Q: What is the target, and where does the binder sit on it? I have these two sequences.

Target: MNIIKNEKSSQVEAKHSKFLGFAFYVDKSEQVKAILESFEAKYQGAKHIVYAYRFLEGGVLREKFDNDKEPVGSAGQPILYLLQKKEVMNCLIVVVRYFGGTLLGTGGLVRAYTAAAQGTLEENL

Starting binder: NMLTKEEITLKYAKQMKKADKAGDGLGFEAGYKKLFAALEKHPDYSFDKDHDWVLDVIEDYLDNH

Co-folded model of the target and the binder:
Amino acid sequence: MNIIKNEKSSQVEAKHSKFLGFAFYVDKSEQVKAILESFEAKYQGAKHIVYAYRFLEGGVLREKFDNDKEPVGSAGQPILYLLQKKEVMNCLIVVVRYFGGTLLGTGGLVRAYTAAAQGTLEENL
Amino acid sequence: NMLTKEEITLKYAKQMKKADKAGDGLGFEAGYKKLFAALEKHPDYSFDKDHDWVLDVIEDYLDNH
């Protein structure tokens, strides 16, 4: 079981779209809600604000992802899978996407969201 | 005989592409989960070495085929 060392950020570019990753330590649902509300306020110009989390709250495992209107399975699911496979606990990853003028296919989305999430965990477990 | 990790990846990439074209998000998600469940049972598969390669194959198949 791995805990992030720092609340690290990342950046990935694909087809001129920018994907900004952010990792947060969380152990309460109210923390997740507050962080997501702050992102909605701060990043109003973003095309999508995608997230996934994995944490224990009162001994209960909480896992969730949200695609924020990206194609189902293309964004949040790959991020949650990464958290599971790296055995990361008490972590929320948020990825903010700015559209860059060239459409990505669903395969490219899976790749880009995974890469942004990987960047927040690199040298951080 | 047993499918290779390459054959497994293409099998499920095909299912995922079909779901993607049909707008079947649940089918796409299921395909993704089944792909990695099958690969994780394969003796030649390693997450640390193969994950990025598998994503490359998926991207190419979904977006260029």
């Amino acid at each position: 079981m791995n805990i992030i060392k720092n609340e690290k950020s990342s950046q990935v570019e694909a087809k001129h779209s920018k994907f900004l990753g952010f990792a947060f330590y969380v152990d309460k649902s109210e923390q997740v809600k507050a962080i997501l509300e702050s992102f909605e306020a701060k990043y109003q110009g973003a095309k999508h604000i995608v997230y996934a989390y994995r944490f224990l709250e009162g001994g209960v495992l909480r896992e969730k992802f949200d695609n924020d209107k990206e194609p189902v399975g293309s964004a949040g699911q790959p991020i949650l899978y990464l958290l599971q496979k790296k055995e990361v606990m008490n972590c929320l990853i948020v990825v903010v996407r700015y559209f860059g003028g060239t459409l990505l296919g669903t395969g490219g989305l899976v790749r880009a969201y995974t890469a942004a999430a990987q960047g927040t965990l690199e040298e951080n477990l | 005989n047993m499918l290779t990790k390459e054959e497994i990846t293409l099998k499920y990439a095909k299912q995922m592409k079909k779901a993607d074209k049909a707008g079947d998000g649940l089918g796409f998600e299921a395909g993704y989960k089944k792909l990695f469940a099958a690969l994780e049972k394969h003796p030649d598969y390693s997450f640390d070495k193969d994950h990025d390669w598998v994503l490359d194959v998926i991207e190419d198949y979904l977006d260029n085929h």

A: The target is an Impact N-terminal domain-containing protein from the Parcubacteria group. Its site includes one helical stretch from Q77 to K86 and another from T106 to Q118, along with strand residue F65 and loop residues V72, G73, S74 and G105. The 65-residue minibinder meets this surface mainly through its second and third helices. Every structure and binding outcome here comes from computation, not experiment.

Q: Is binding impaired by F28G with H51T in the binder?

A: Yes, it is predicted to be severely impaired. Binder F28, in helix 2, rests against target G73, T106 and V110, while H51, in helix 3, only grazes the site. The variant cannot be placed reliably on the target. Losing the ring and putting a flexible glycine in a helix is a plausible cause, though the two substitutions are not separated. The starting binder remains the incumbent, the best design so far and the basis for the next.

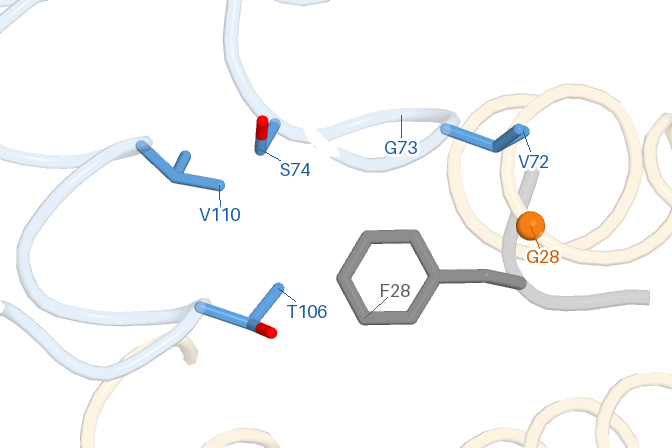
Binder F28G near target V72, G73, T106 and V110, with the old side chain gray, the new one orange and target residues blue. Only one of the repeated predictions is pictured each time, with dashes for its possible hydrogen bonds; the discussion ignores those that don't recur across predictions.

Q: Does the L26R design represent an improvement?

A: No, predicted binding is neither better nor worse. Leucine and arginine at this helix 2 position both just brush target V72, which suggests that the interface depends little on either. The incumbent keeps L26.

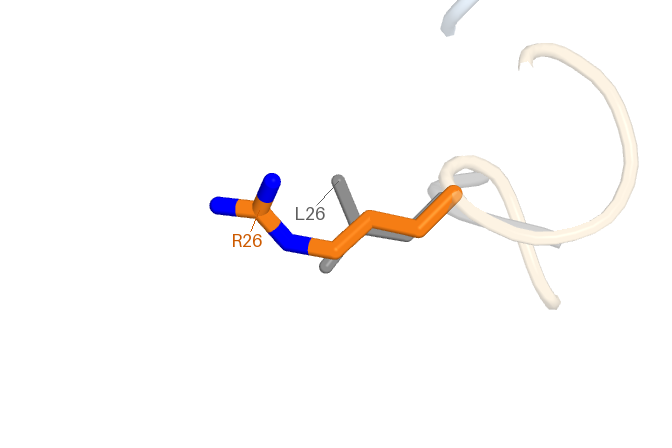
Binder L26R, with no target residue near enough to be drawn.

Q: Is K33R with F36V expected to keep, gain or lose binding?

A: It is likely to lose a great deal. In helix 2, residue 33 moves from target Q77 to Y81, while the small V36 hardly reaches Y81, where F36 was packed. The whole binder shifts, gaining some contacts but losing others, including that of its Y32 with target P78. Either substitution could drive the shift, and neither is kept.

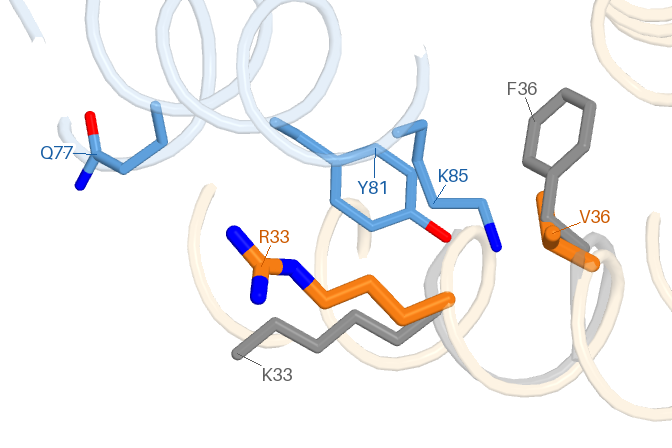
Binder K33R and F36V near target Q77, Y81 and K85, with the old binder laid onto the new pose.

Q: With E29Q and D52N, would the binder hold the target more firmly?

A: Yes, more firmly in the prediction. Q29, in helix 2, retains the backbone hydrogen bond to target Q77 and adds packing against V72 and G73. In helix 3, D52 scarcely meets target Q118, whereas N52 hydrogen-bonds to it and lies against R111. An amide can donate a hydrogen bond where a carboxylate cannot, which may help, but this design alone cannot divide the credit. Both substitutions enter the incumbent.

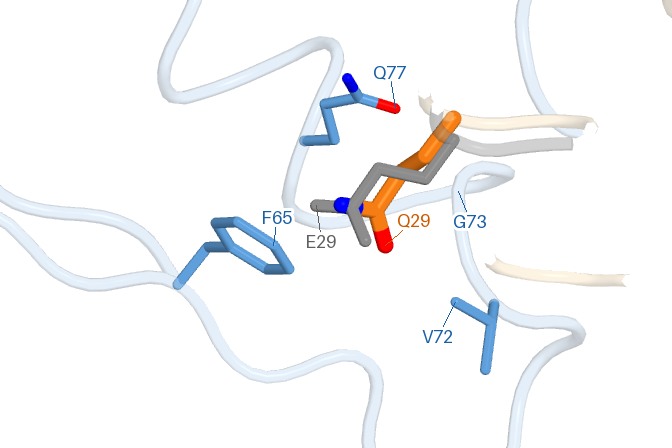
Binder E29Q beside target F65, V72, G73 and Q77.

Q: Is the interaction likely to be reinforced by K33S?

A: Yes, likely reinforced. The incumbent's long lysine makes only glancing contact with target Q77, while serine forms a hydrogen bond to it. A short side chain may offer its polar group at a suitable distance, with less flexibility to give up. S33 is carried forward.

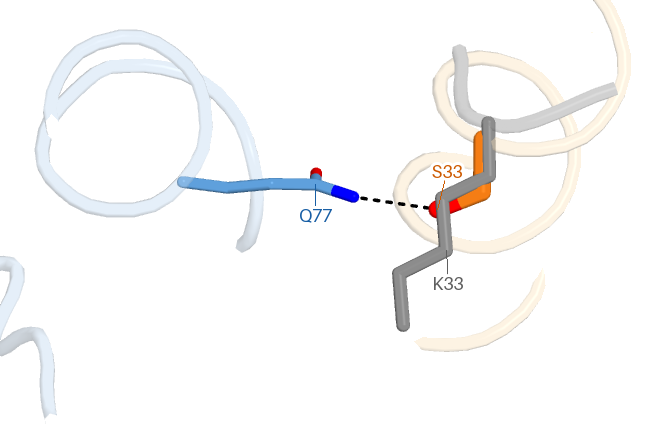
Binder K33S beside target Q77.

Q: Is binding impaired by F28Y with N52I?

A: Yes, modelled binding is greatly impaired. Y28 still meets target G73 and T106 but loses V110, and I52 touches target Q118 without the hydrogen bond. Binder Q29 also trades its backbone hydrogen bond to target Q77 for a different bond to that residue. The added hydroxyl may fit poorly, the lost amide may matter, or both. The incumbent stands.

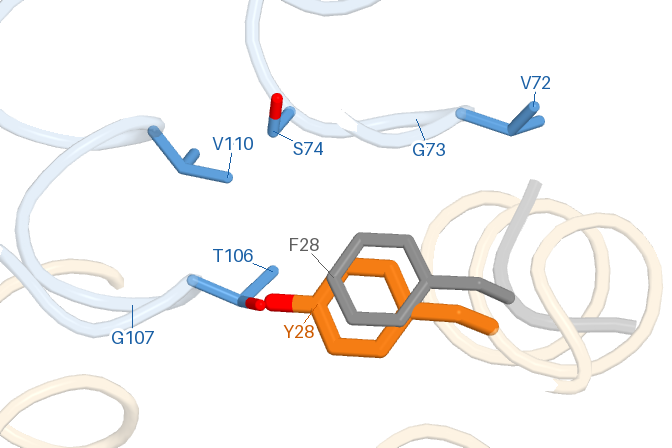
Binder F28Y among target V72, G73, S74, T106, G107 and V110.

Q: Is the E59A design an improvement?

A: No, computed binding is about the same. E59, in helix 3, lies across target G107 and G108, and alanine still reaches G107. The acidic group therefore appears dispensable here, although the incumbent retains E59.

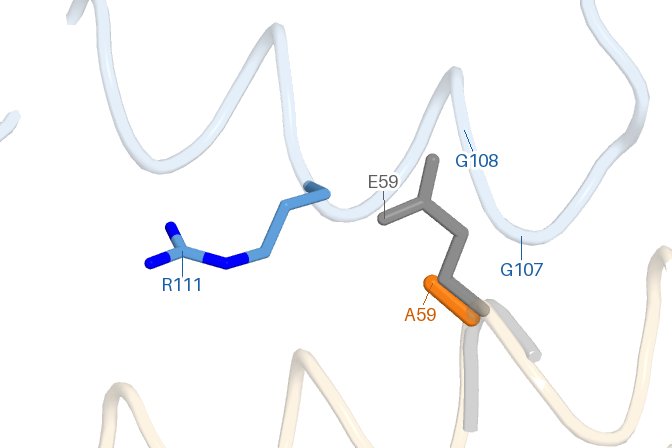
Binder E59A near target G107, G108 and R111.

Q: Should I expect I58M with L62V to keep, gain or lose binding?

A: Expect a gain. In helix 3, I58 has no stable contact, but the longer, flexible methionine reaches target G107 and V110. V62 maintains leucine's contact with G107. Binder Y32 now meets target V110 and binder H51 meets target Y81, although binder E40 loses its packing against target K85. The pair may let the helices settle more snugly, and both join the incumbent.

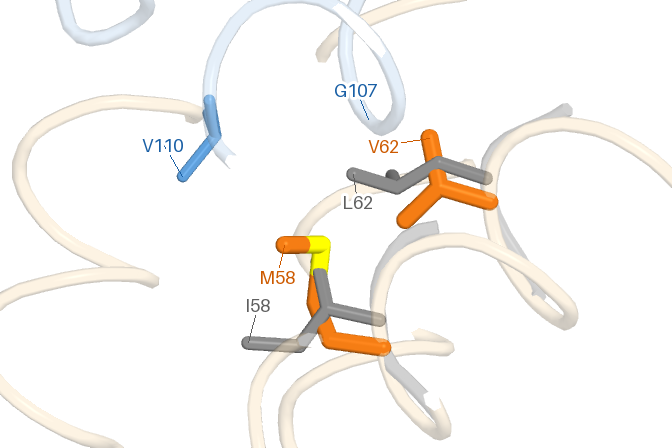
Binder I58M and L62V beside target G107 and V110.

Q: Would S33Q with E59N give a firmer hold?

A: No, the predicted hold is far weaker. In the incumbent, S33 hydrogen-bonds to target Q77 and E59 lies along target G107, G108 and R111. The variant has no dependable pose to compare. Since alanine is tolerated at 59, suspicion falls on the longer side chain at 33, but asparagine also suits helices poorly and could contribute. Neither is adopted.

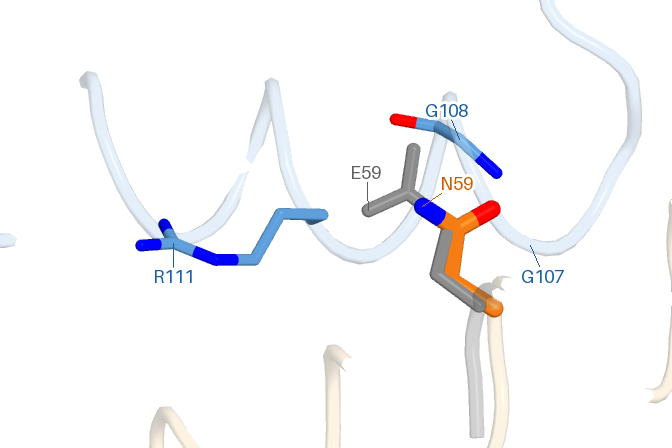
Binder E59N near target G107, G108 and R111.

Q: Are G25L and E40K likely to reinforce the interaction?

A: No, they likely undermine it badly. Both sit in helix 2. L25 gains packing against target V72, but K40 gives up the salt bridge from E40 to target K85 and finds no lasting partner. Placing a positive charge near that lysine is a reasonable suspect, though a cost from the bulk at 25 cannot be excluded. The incumbent is unchanged.

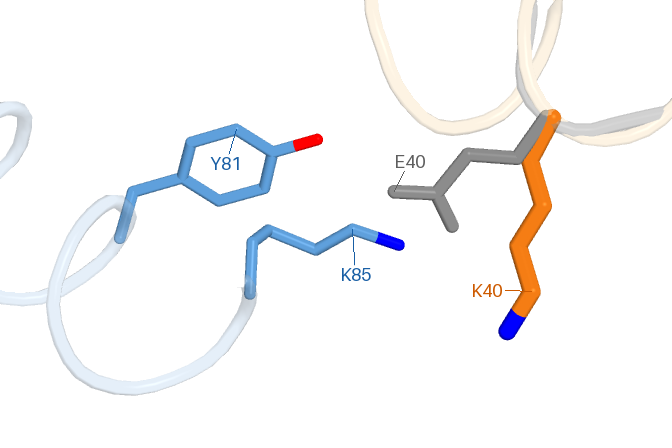
Binder E40K near target Y81 and K85.

Q: Does F36L impair binding?

A: Yes, it is predicted to. Leucine still contacts target Y81, but binder Y32 loses its contact with target Q77, and a new salt bridge from binder D48 to target K86 does not compensate. A flat aromatic ring probably suits Y81 better than a branched aliphatic group does. F36 stays.

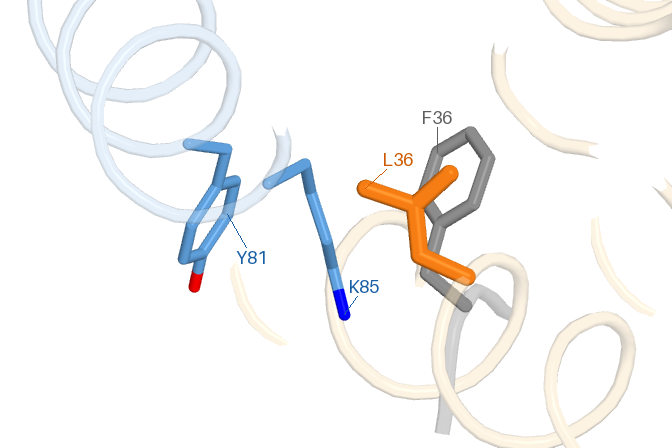
Binder F36L beside target Y81 and K85.

Q: Does L26I represent an improvement?

A: No, modelled binding is essentially level. Isoleucine only skims target V72, as leucine and arginine do, which fits a tolerant position at the rim of the interface. L26 remains.

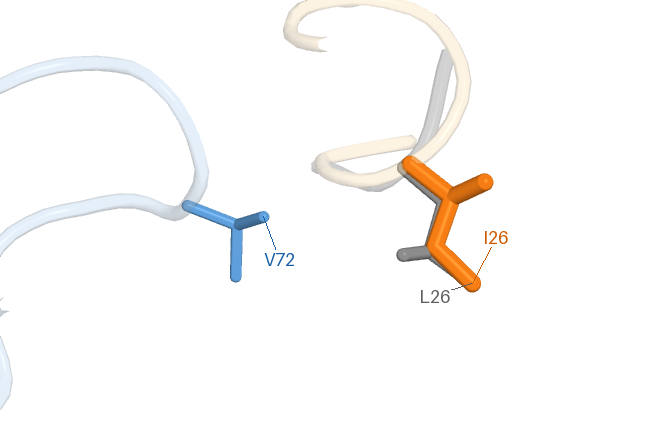
Binder L26I near target V72.

Q: Is V62S expected to keep, gain or lose binding?

A: It is likely to lose binding. Valine sits against target G107, whereas serine makes only faint contact with T106 and G107. Neighbours suffer too: binder M58 loses target G107, and binder D63 loses both its packing against target G105 and its hydrogen bond to the T106 backbone. A nonpolar side chain at 62 seems to steady this end of helix 3, and V62 is retained.

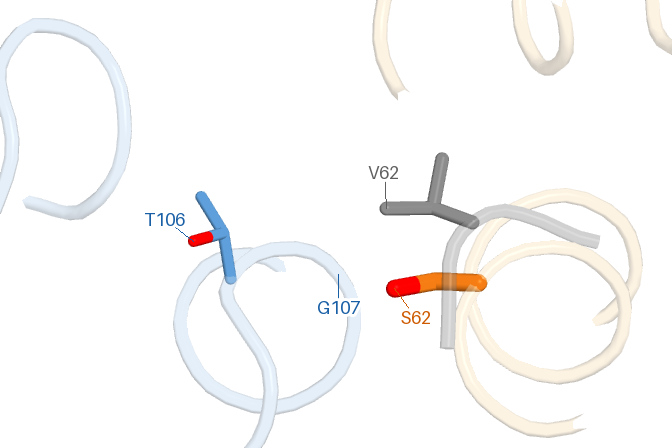
Binder V62S beside target T106 and G107.

Q: With F36I and D63Q, would the binder hold on more firmly?

A: No, much less firmly, by prediction. I36 loses contact with target Y81. Binder D63 hydrogen-bonds to the backbone of target T106, G107 and G108, while Q63 keeps only the bond to G107. The first turn of a helix exposes backbone NH groups, which an aspartate is well suited to cap. Both losses plausibly matter, and the incumbent stands.

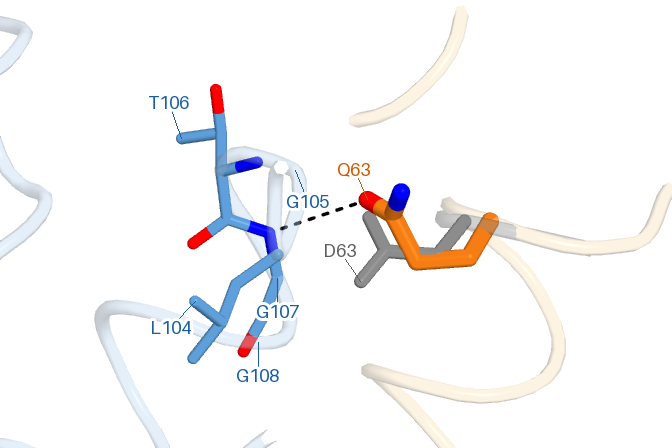
Binder D63Q beside target L104, G105, T106, G107 and G108.

Q: Is the interaction likely to be reinforced by Y32F with M58I?

A: No, it is likely left as is. F32 preserves the ring's contacts with target Q77, P78 and Y81, though not V110, so the hydroxyl looks optional. I58 loses methionine's contacts with target G107 and V110. That hints that L62V supplies much of the earlier paired gain, unless F32 is offsetting a loss here. The incumbent keeps Y32 and M58.

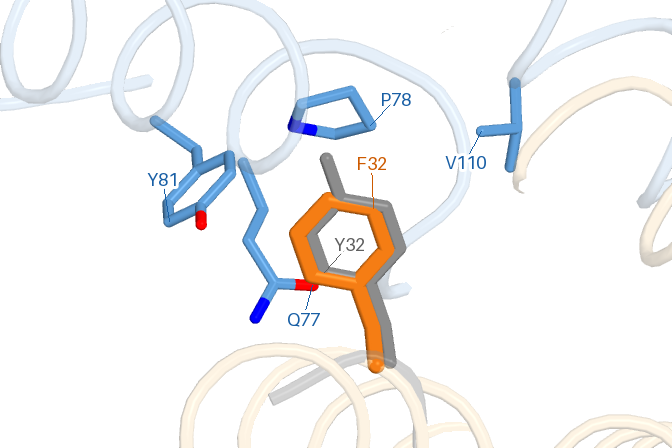
Binder Y32F among target Q77, P78, Y81 and V110.

Q: Is the design with F47D and L55A an improvement?

A: No, it is a large predicted regression. In helix 3, F47 nestles among target Y81, L82, K85 and K86, and L55 leans on target R111 and T114. No trustworthy pose emerges for the variant. Stripping away so much hydrophobic surface is the probable reason, with each substitution's share unknown. Neither is kept.

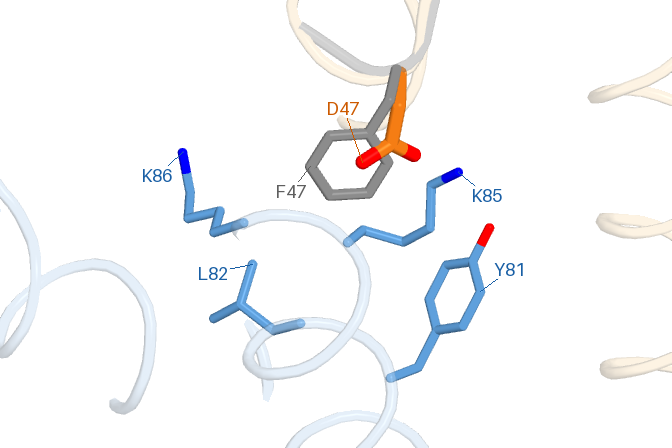
Binder F47D near target Y81, L82, K85 and K86, with the variant laid onto the earlier design's pose.

Q: Would Y32V with N52S keep, gain or lose binding?

A: It is expected to lose heavily. V32 reaches only target Q77, giving up P78, Y81 and V110, and S52 loses both target R111 and the hydrogen bond to Q118. New salt bridges elsewhere do not make up the difference. Both side chains may simply be too short, and the incumbent is unchanged.

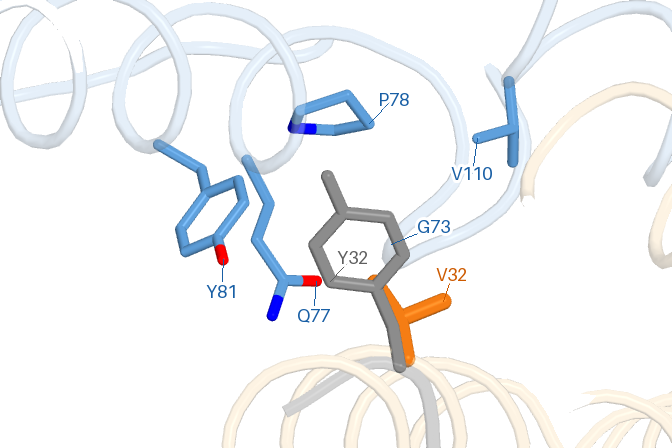
Binder Y32V near target G73, Q77, P78, Y81 and V110.

Q: Would L26E with Q29E make the hold firmer?

A: No, it is computed to be about as firm as before. E26 stays at the fringe of target V72, and E29 makes the same contacts as Q29 with target V72, G73 and Q77. This suggests that D52N is the more useful half of its pairing with E29Q. The incumbent keeps L26 and Q29.

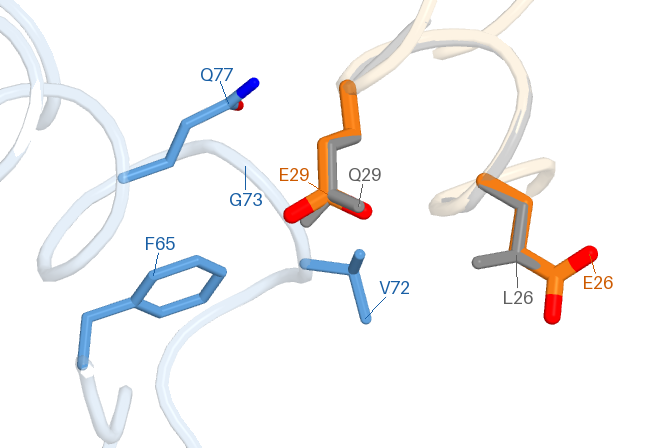
Binder Q29E and L26E, with target F65, V72, G73 and Q77.

Q: Are F28L and N52E likely to reinforce the interaction?

A: No, they likely undermine it severely. L28 keeps target T106 but loses G73 and V110. E52 loses the packing against target R111 and the hydrogen bond to Q118, and its neighbour H51 comes away from target Y81. The result fits a preference for a ring at 28 and an amide at 52, without isolating either. Neither substitution is adopted.

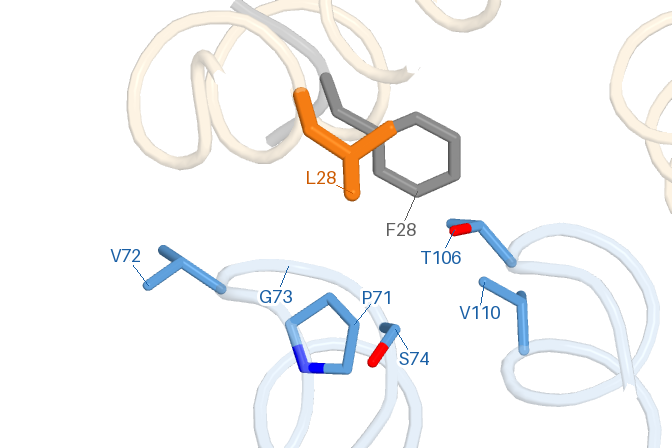
Binder F28L among target P71, V72, G73, S74, T106 and V110.

Q: Which design ranks best overall?

A: The one carrying E29Q, K33S, D52N, I58M and L62V. It is predicted to bind far better than the start, and its interface is modelled with confidence.

Its sequence: NMLTKEEITLKYAKQMKKADKAGDGLGFQAGYSKLFAALEKHPDYSFDKDHNWVLDVMEDYVDNH

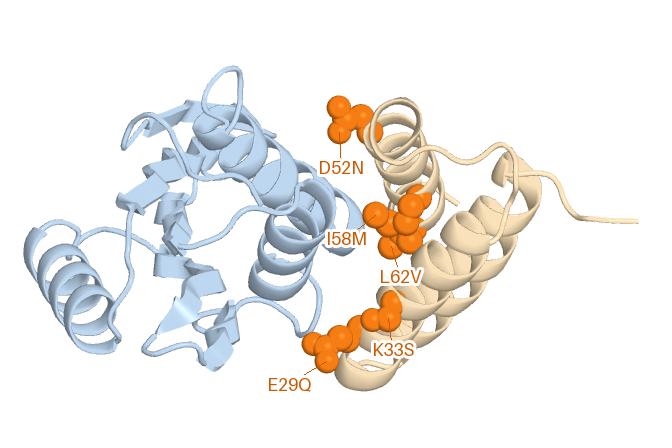
The whole final complex, with the target pale blue, the binder pale orange and the side chains that differ from the start as orange spheres.

Q: What does this target want from a binder?

A: The predictions favor an aromatic and hydrophobic core. Binder F28 covers target G73, T106 and V110, while F36, F47 and either tyrosine or phenylalanine at 32 gather around target Y81. Binder L55 meets target R111 and T114, and a compact nonpolar residue at 62 meets target G107. The evidence is most direct at 36 and 62, since the others change only in pairs.

Around that core, they favor well-placed polar groups: serine at 33 for target Q77, asparagine at 52 for Q118, glutamate at 40 for K85, and aspartate at 63 for the backbone of T106 to G108. Binder D20 and D56 also pair with target T106 and R111, respectively, but no substitution tests them.

There is latitude at binder position 26, for glutamate or glutamine at 29, for alanine at 59, and apparently for isoleucine at 58. The predictions disfavor designs that shrink the aromatic side chains, put polar groups at 28, 47 or 62, lengthen residue 33, reverse the charge at 40, or give up the hydrogen bonds at 52 and 63.